Q: The target is an HTH gntR-type domain-containing protein from Arthrobacter.

Target sequence: MLIRLTPDNASPLHEQIAGAIRQGILEGSLVDGERLPAAKALGESLGVSLHTVLHAYQDLRGQGLIELRRGRGAVVTAPETASREHATRILDEAARQLAGLGLSTETTLALFRQRLDRGKAS

Starting minibinder sequence: SGPLTPEEKDDLKWLFFAAVFSWYESPNEGEEEADRAMSRALDAMGRDFVEALRTGRISTREEALAAIDRLKELPAQ

Predicted structure:
Amino acid sequence: MLIRLTPDNASPLHEQIAGAIRQGILEGSLVDGERLPAAKALGESLGVSLHTVLHAYQDLRGQGLIELRRGRGAVVTAPETASREHATRILDEAARQLAGLGLSTETTLALFRQRLDRGKAS
Amino acid sequence: SGPLTPEEKDDLKWLFFAAVFSWYESPNEGEEEADRAMSRALDAMGRDFVEALRTGRISTREEALAAIDRLKELPAQ
Repeated sequence: MLIRLTPDNASPLHEQIAGAIRQGILEGSLVDGERLPAAKALGESLGVSLHTVLHAYQDLRGQGLIELRRGRGAVVTAPETASREHATRILDEAARQLAGLGLSTETTLALFRQRLDRGKAS
Repeated sequence: SGPLTPEEKDDLKWLFFAAVFSWYESPNEGEEEADRAMSRALDAMGRDFVEALRTGRISTREEALAAIDRLKELPAQ
């Protein structure tokens, strides 16, 4: 796994690390069940602090894209490709309809987050 | 030693998670269901640790480090 960082980028280093891993998962170059490097080793390889890598890994874990497994560390949890593509089609159609209502992106995201949280509670 | 600053709380949070990740990375091949149950427990402990720092229930570095040290004892269970 090769991650390239741009220290002058507006994005924090932990977001760049998480973003690269997320992209690999979504594109299928990081597969379900694949181990990520030990956090300390990745930090040494990238020339960033352990703190920075842990932040990236915790973000990915909170997003359901990795899990922690005893004796293996961080392990990729990837949705099935067909399910991801189906979800994208749903979101594209919803985005078109919501744009027709004139809602701002920020308002739309807040409403969607609220609806997702209510859906999980039911 | 005065109240923990926001920067000190953030550092202690990441020390806690460093111990969590080290536990998972240690050589040990537990059963997958037991690992998932432990993962949920560690998530709850992490949320509690962060909340305890926020509310002042853990108010000194020594208290925070003691909590982190107890986490490192988990494999003895």

A: All structures and binding effects discussed here are computed predictions, not measurements.

Q: What does D10T+W14T+Y24I, in the binder's first helix, do to the starting design?

A: Predicted affinity falls steeply, so the starting design remains the baseline, the best design so far. In it, binder Trp14 rests against target His51, Leu54 and His55. Binder Tyr24 lies against target Leu68 and Arg69, and its backbone hydrogen-bonds to that of Gly71, Arg72 and Gly73. Binder Asp10 has no lasting contact. The variant cannot be placed reliably, so lost aromatic packing is only a plausible cause.

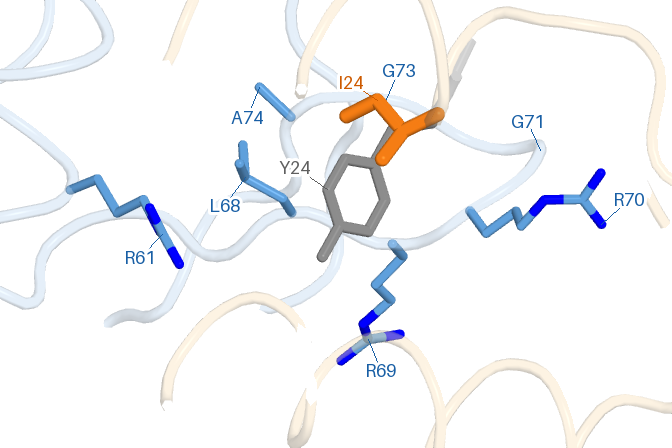
Y24I is shown with the old side chain gray, the new one orange and target residues, including Leu68, Arg69 and Gly71, blue. In every panel, a dashed line is a polar contact in that particular model; the description keeps to bonds found in a majority of the models.

Q: How about E25Q+D35E+S39R, spanning both helices?

A: This is a much poorer predicted binder, with no dependable bound model. In the baseline, binder Glu25 and Asp35 hydrogen-bond to the target backbone at Ala39 and Arg70 respectively, and binder Ser39 bonds to target Arg61. A more positive binder may suit this arginine-rich surface badly, though no edit can be singled out.

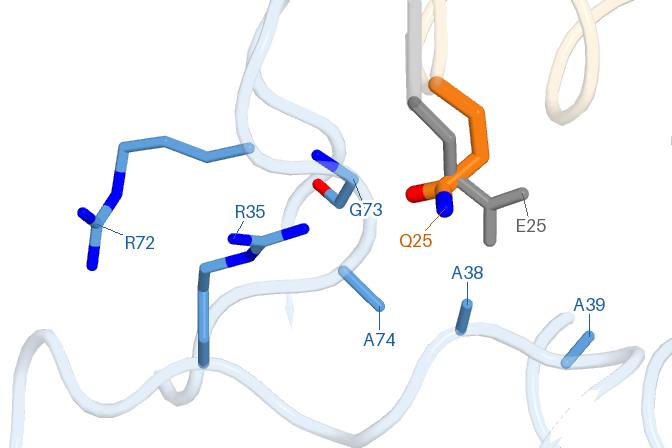
E25Q appears with target Ala38, Ala39 and Arg72.

Q: What happens with R36V, in the second helix?

A: Predicted affinity is about the same, and the baseline stays. Binder Arg36 forms a salt bridge with target Glu67, whereas valine makes no regular contact. That bridge seems to contribute little, as is common for charge pairs exposed to water.

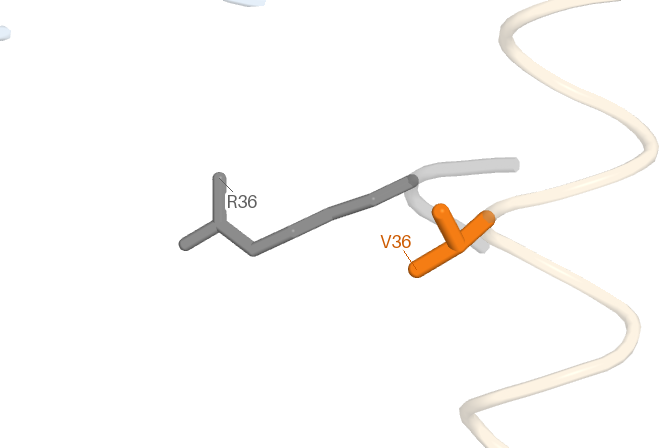
R36V is shown with the old binder laid onto the new pose and no target residue close enough to draw.

Q: And N28D, in the loop between the helices?

A: The edit is predicted to diminish binding and is dropped. Like asparagine, binder Asp28 sits against target Arg70, and it adds a hydrogen bond between its backbone and that of target Gly71. An acid beside an arginine looks attractive, so the contacts do not explain the decline.

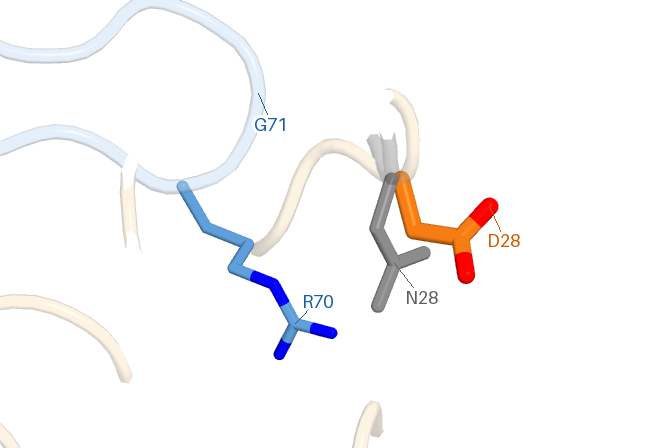
N28D is seen with target Arg70 and Gly71.

Q: What does E25R do at the end of the first helix?

A: Predicted affinity is far lower. Binder Glu25 touches target Ala38 and hydrogen-bonds to the backbone of Ala39, while the arginine variant has no trustworthy placement. A carboxylate can accept a hydrogen bond from a backbone amide. Arginine is longer, positive and a donor, so it probably cannot fill that role.

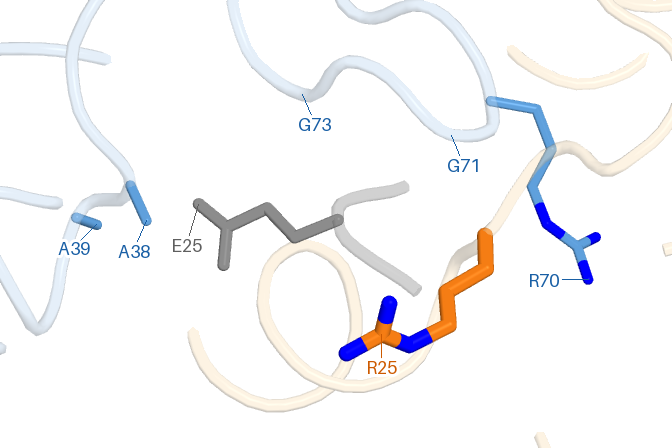
The E25R variant is laid onto the earlier design's pose, with target Ala38, Ala39 and Arg70.

Q: How does F17Y, in the first helix, fare?

A: Predicted binding is essentially unchanged, so the baseline keeps Phe17. Either ring lies against target Gln58, and the added hydroxyl finds no new partner. The shared ring appears to be what counts.

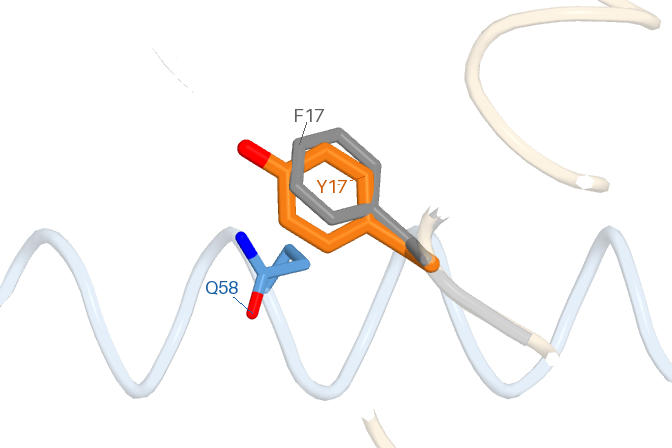
F17Y is drawn beside target Gln58.

Q: What about F17L+F21L+Y24S, along the same helix?

A: It is a poorer predicted binder. Binder Leu17 keeps target Gln58 and adds Leu54. Binder Phe21 nestles among target Leu54, Tyr57, Gln58 and Leu68, whereas leucine loses Tyr57 and Gln58 and picks up Ala39. Binder Ser24 retains the contacts of tyrosine, including the backbone hydrogen bonds, which need no ring.

Elsewhere, binder Glu32 gains a salt bridge to target Arg69 and binder Ser39 bonds to the backbone of target Leu68. However, binder Arg36 approaches the like charge of target Arg69, and binder Trp23 loses its backbone bond to target Arg70. The new contacts apparently fail to offset these costs.

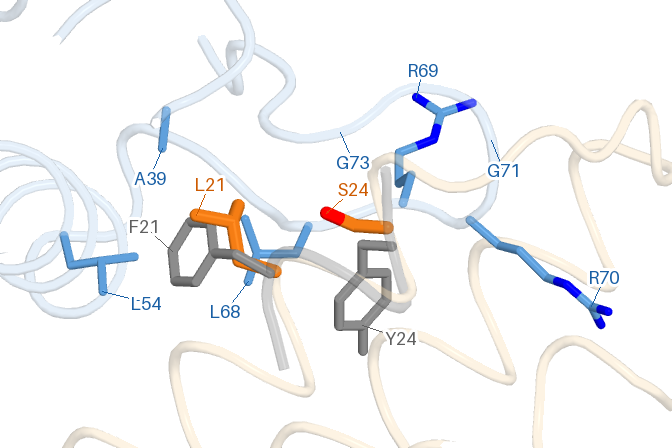
Y24S+F21L is shown with target Ala39, Leu54, Leu68 and Arg69.

Q: What comes of F21Y?

A: Predicted affinity rises, and this variant becomes the baseline. Binder Tyr21 preserves the ring's packing with target Leu54, Tyr57, Gln58 and Leu68, and adds a hydrogen bond to Gln58. That bond probably explains the gain, since tyrosine can serve both the greasy and the polar parts of this patch.

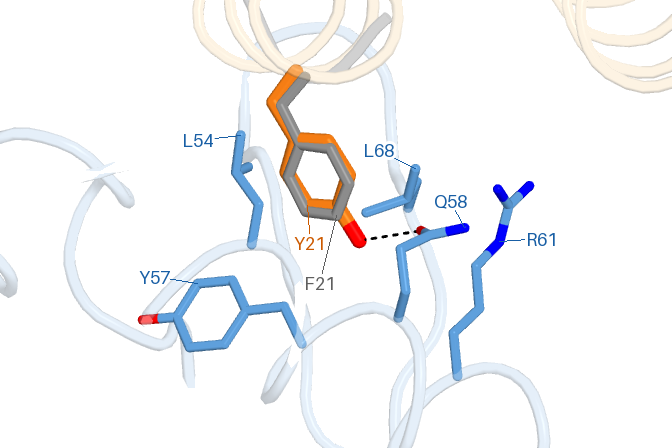
F21Y appears among target Leu54, Tyr57, Gln58, Arg61 and Leu68.

Q: With Tyr21 in the binder, what does the loop edit N28S do?

A: It is predicted to boost binding, and the baseline now carries F21Y+N28S. Binder Ser28 leans on target Arg70 just as asparagine does, so the contacts offer no clear reason. A smaller, neutral side chain may simply fit this loop more comfortably.

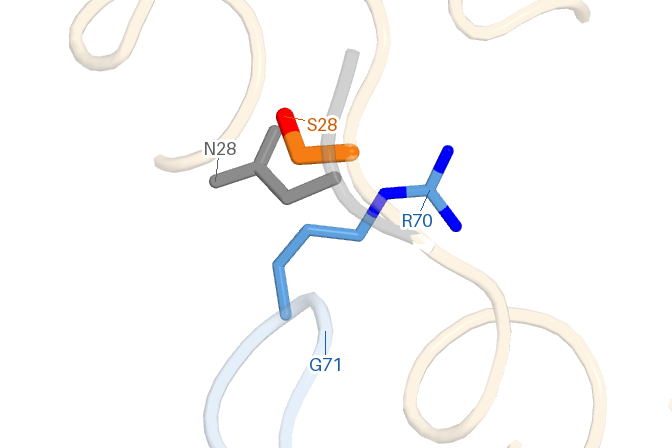
N28S is pictured with target Arg70 and Gly71.

Q: How does W23L, in the first helix, turn out?

A: Predicted affinity falls sharply. Binder Trp23 lies against target Arg70 and hydrogen-bonds to it through its own backbone, while Leu23 has no persistent contact. Binder Tyr24 and Met38 now touch that arginine, apparently without compensating. A broad aromatic face is a good partner for arginine, and leucine probably cannot replace it.

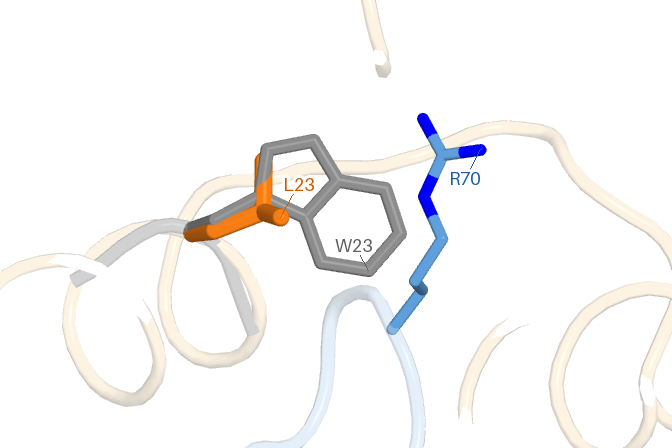
W23L is shown beside target Arg70.

Q: What is the effect of F17I+Y24Q+E25Q?

A: The variant is a far poorer predicted binder, and its position on the target is uncertain. It removes the binder rings that meet target Gln58, Leu68 and Arg69, and neutralizes the glutamate that bonds to target Ala39. E25Q also features in an earlier large loss, which makes it a suspect, but neither variant isolates it.

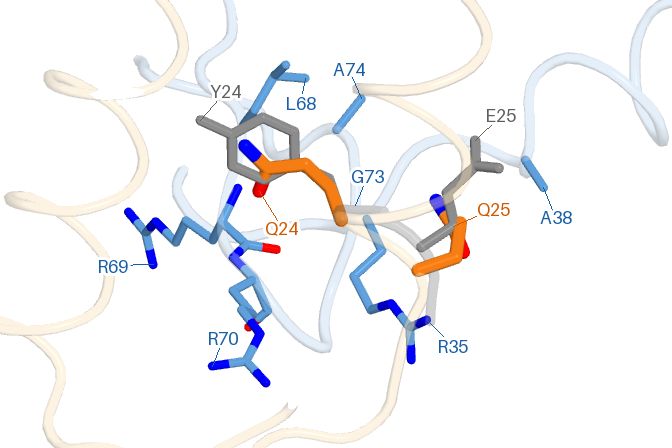
Y24Q+E25Q is drawn with target Ala38, Leu68, Arg69 and Arg70.

Q: And E25D+P27M+D35I, in and around the loop?

A: Predicted affinity is much lower, and no convincing complex emerges. In the current baseline, the backbone of binder Pro27 hydrogen-bonds to target Arg70, and binder Asp35 forms a salt bridge with the same arginine. Isoleucine cannot make that bridge, methionine may loosen the loop, and the shorter Asp25 may not reach target Ala39. Any of these could contribute.

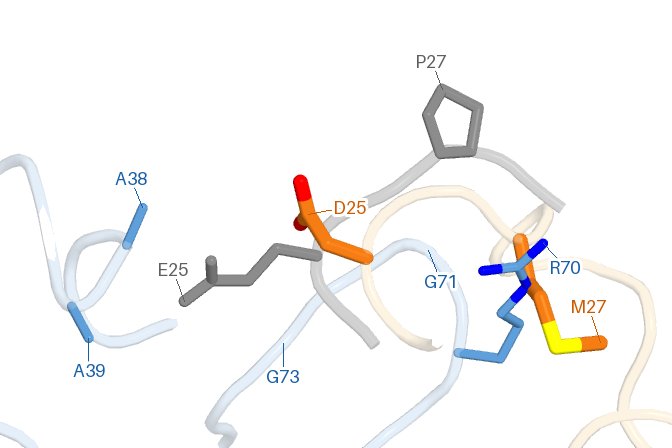
E25D+P27M is shown with the variant laid onto the earlier design's pose, near target Ala38, Ala39 and Arg70.

Q: What does D35K, in the second helix, do alone?

A: It is predicted to diminish binding greatly. Binder Asp35 both touches target Arg70 and pairs with its charge, whereas the lysine variant yields no reliable bound arrangement. The likely reason is that attraction turns into repulsion.

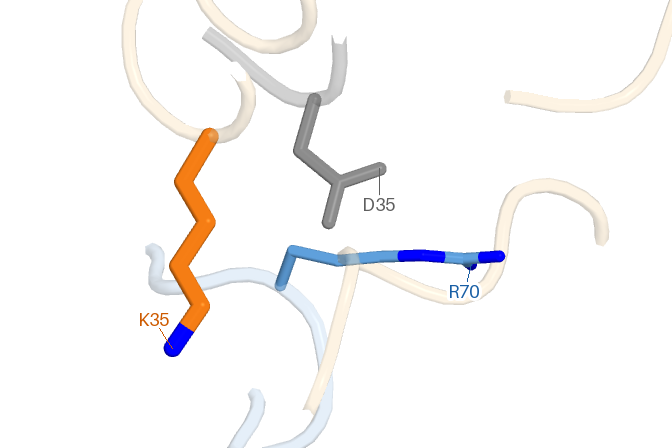
The D35K variant is overlaid on the earlier design's pose beside target Arg70.

Q: How does A18R+E25D+D35E compare with the baseline?

A: Its predicted affinity is far lower, and how it would sit is unclear. Binder Ala18, in the first helix, only grazes target Leu50 and Leu54, and a bulky, charged arginine may fit badly beside them. The other edits keep the binder's acids but alter their reach toward target Ala39 and Arg70. Length may therefore matter, although A18R could also account for the loss.

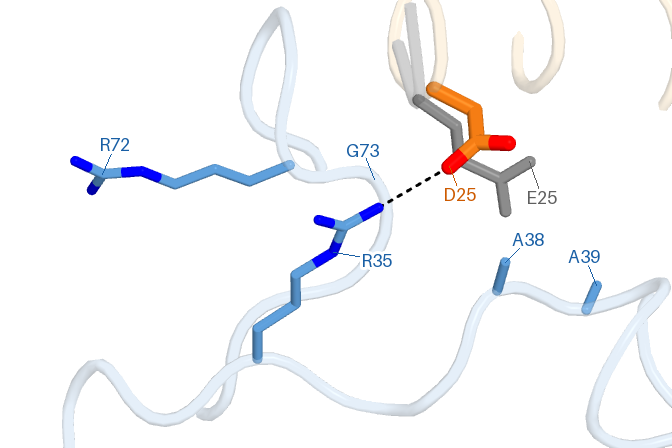
E25D is seen with target Ala38, Ala39 and Arg72.

Q: What about F17H?

A: This is a poorer predicted binder. Binder His17 still meets target Gln58, so no lost contact explains it. Since tyrosine is tolerated here, the position may prefer a six-membered ring to the smaller, more polar imidazole.

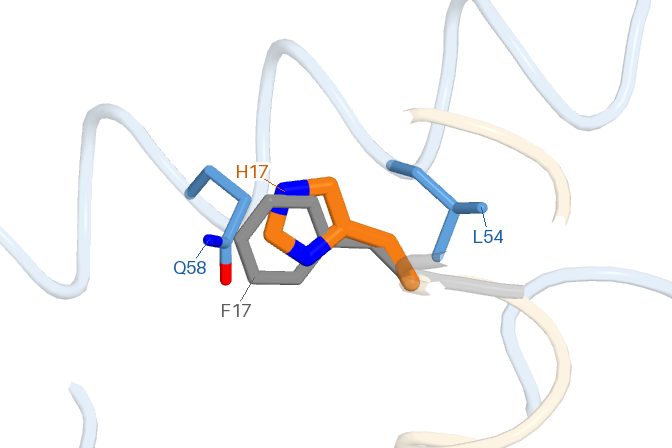
F17H appears with target Leu54 and Gln58.

Q: What happens with R47A, in the second helix?

A: Predicted affinity holds roughly level, and the edit is not carried forward. Neither arginine nor alanine at this binder position engages the target consistently, which fits the lack of effect.

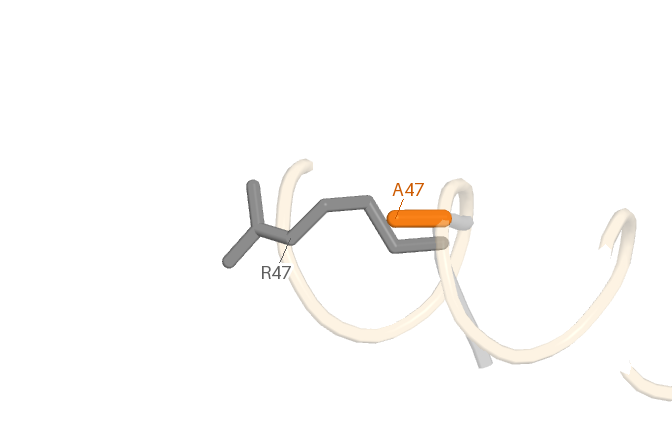
R47A is shown with no target residue near enough to draw.

Q: How does W14S+Y21V+S28Y fare?

A: Predicted affinity falls a long way. Binder Trp14 covers target His51, Leu54, His55 and Gln58 in the baseline, while Ser14 offers only a hydrogen bond to His51. Binder Val21 keeps target Leu54 and Leu68 but loses Tyr57 and Gln58, hydrogen bond included. Binder Tyr28 still touches target Arg70. New contacts form from binder Phe17 to target Leu54 and from binder Tyr24 to target Arg70. Losing the large rings at 14 and 21 probably outweighs these, though the edits cannot be separated.

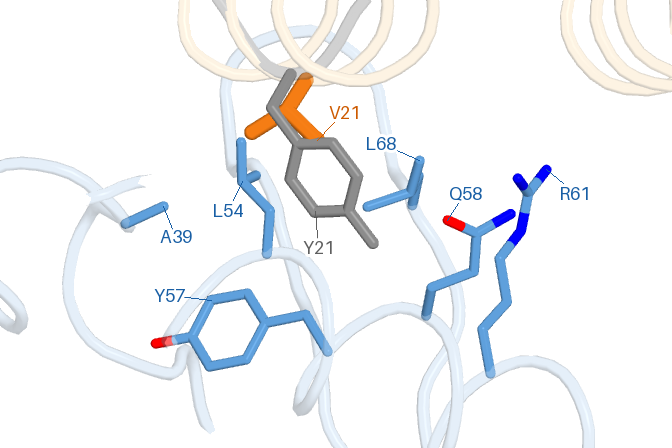
Y21V is drawn among target Leu54, Tyr57, Gln58 and Leu68.

Q: What does L15P+F17K+P27K do?

A: It gives a much poorer predicted binder with no credible placement. Binder Leu15 only brushes target His51, but proline there is liable to disrupt the first helix. The lysines replace the ring beside target Gln58 and bring positive charge to a loop position that bonds to target Arg70. Each is a possible cause.

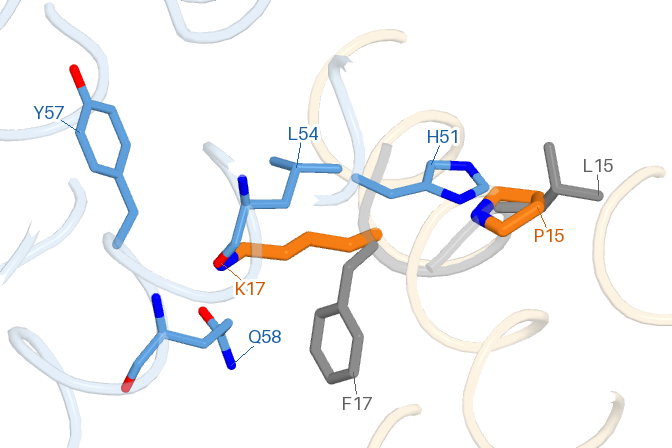
F17K+L15P is shown with the variant laid onto the earlier design's pose, beside target His51, Leu54, Tyr57 and Gln58.

Q: And L15S+A19V+A41R, across both helices?

A: Predicted affinity is higher, making this the new baseline. Binder Ser15, like leucine, only skims target His51, and positions 19 and 41 have no stable target contact before or after. The gains appear elsewhere: binder Asp11 hydrogen-bonds to target His51, and the backbone of binder Ser26 bonds to target Arg70. The edits may subtly adjust how the binder sits, but none can take individual credit.

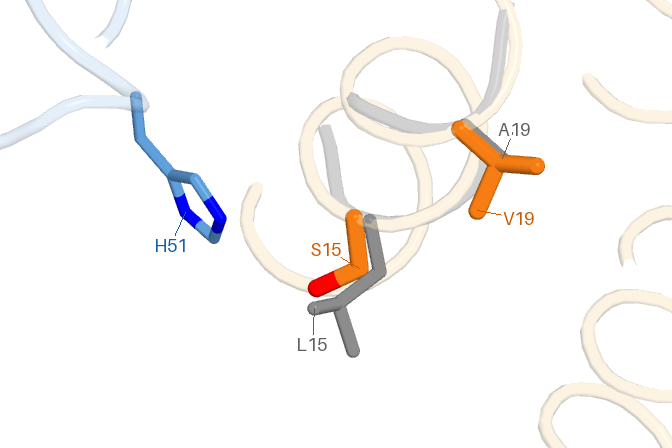
L15S+A19V is pictured with target His51.

Q: Which design is best overall?

A: The one carrying L15S+A19V+F21Y+N28S+A41R. It is a far better predicted binder than the start, and its interface is modelled with confidence.

Final sequence: SGPLTPEEKDDLKWSFFAVVYSWYESPSEGEEEADRAMSRRLDAMGRDFVEALRTGRISTREEALAAIDRLKELPAQ

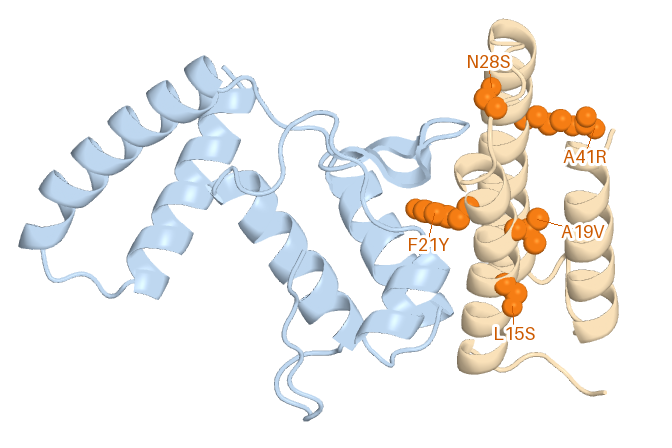
The whole final complex is shown with the target pale blue, the binder pale orange and side chains that differ from the start as orange spheres.

Q: What does this target want from a binder?

A: The predictions favor an aromatic face on the first helix. Binder Trp14 covers the target helix around His51 to Gln58, and phenylalanine or tyrosine at 17 meets Gln58. Tyrosine is preferred at binder position 21, where it combines packing with a hydrogen bond. Binder Tyr24 lies along target Leu68 and Arg69 and bonds backbone to backbone with Gly71 through Gly73. The case for the rings at 14 and 24 rests on their contacts and on combined edits only.

They also favor surrounding target Arg70 with binder Trp23, the acidic Asp35 and the loop backbone at 26 and 27, with a small serine at 28. Binder Glu25 is best kept for the backbone of target Ala39. At the edges, binder Asp11 bonds to target His51 and binder Asp43 pairs with target Arg61, though neither is tested by an edit. Binder positions 36 and 47 appear tolerant.

The predictions disfavor positive charge at binder position 25 or 35, leucine at 23, histidine at 17 and aspartate at 28. Less directly, they argue against shrinking several aromatic side chains together, changing the length of the key acids or putting proline within the first helix.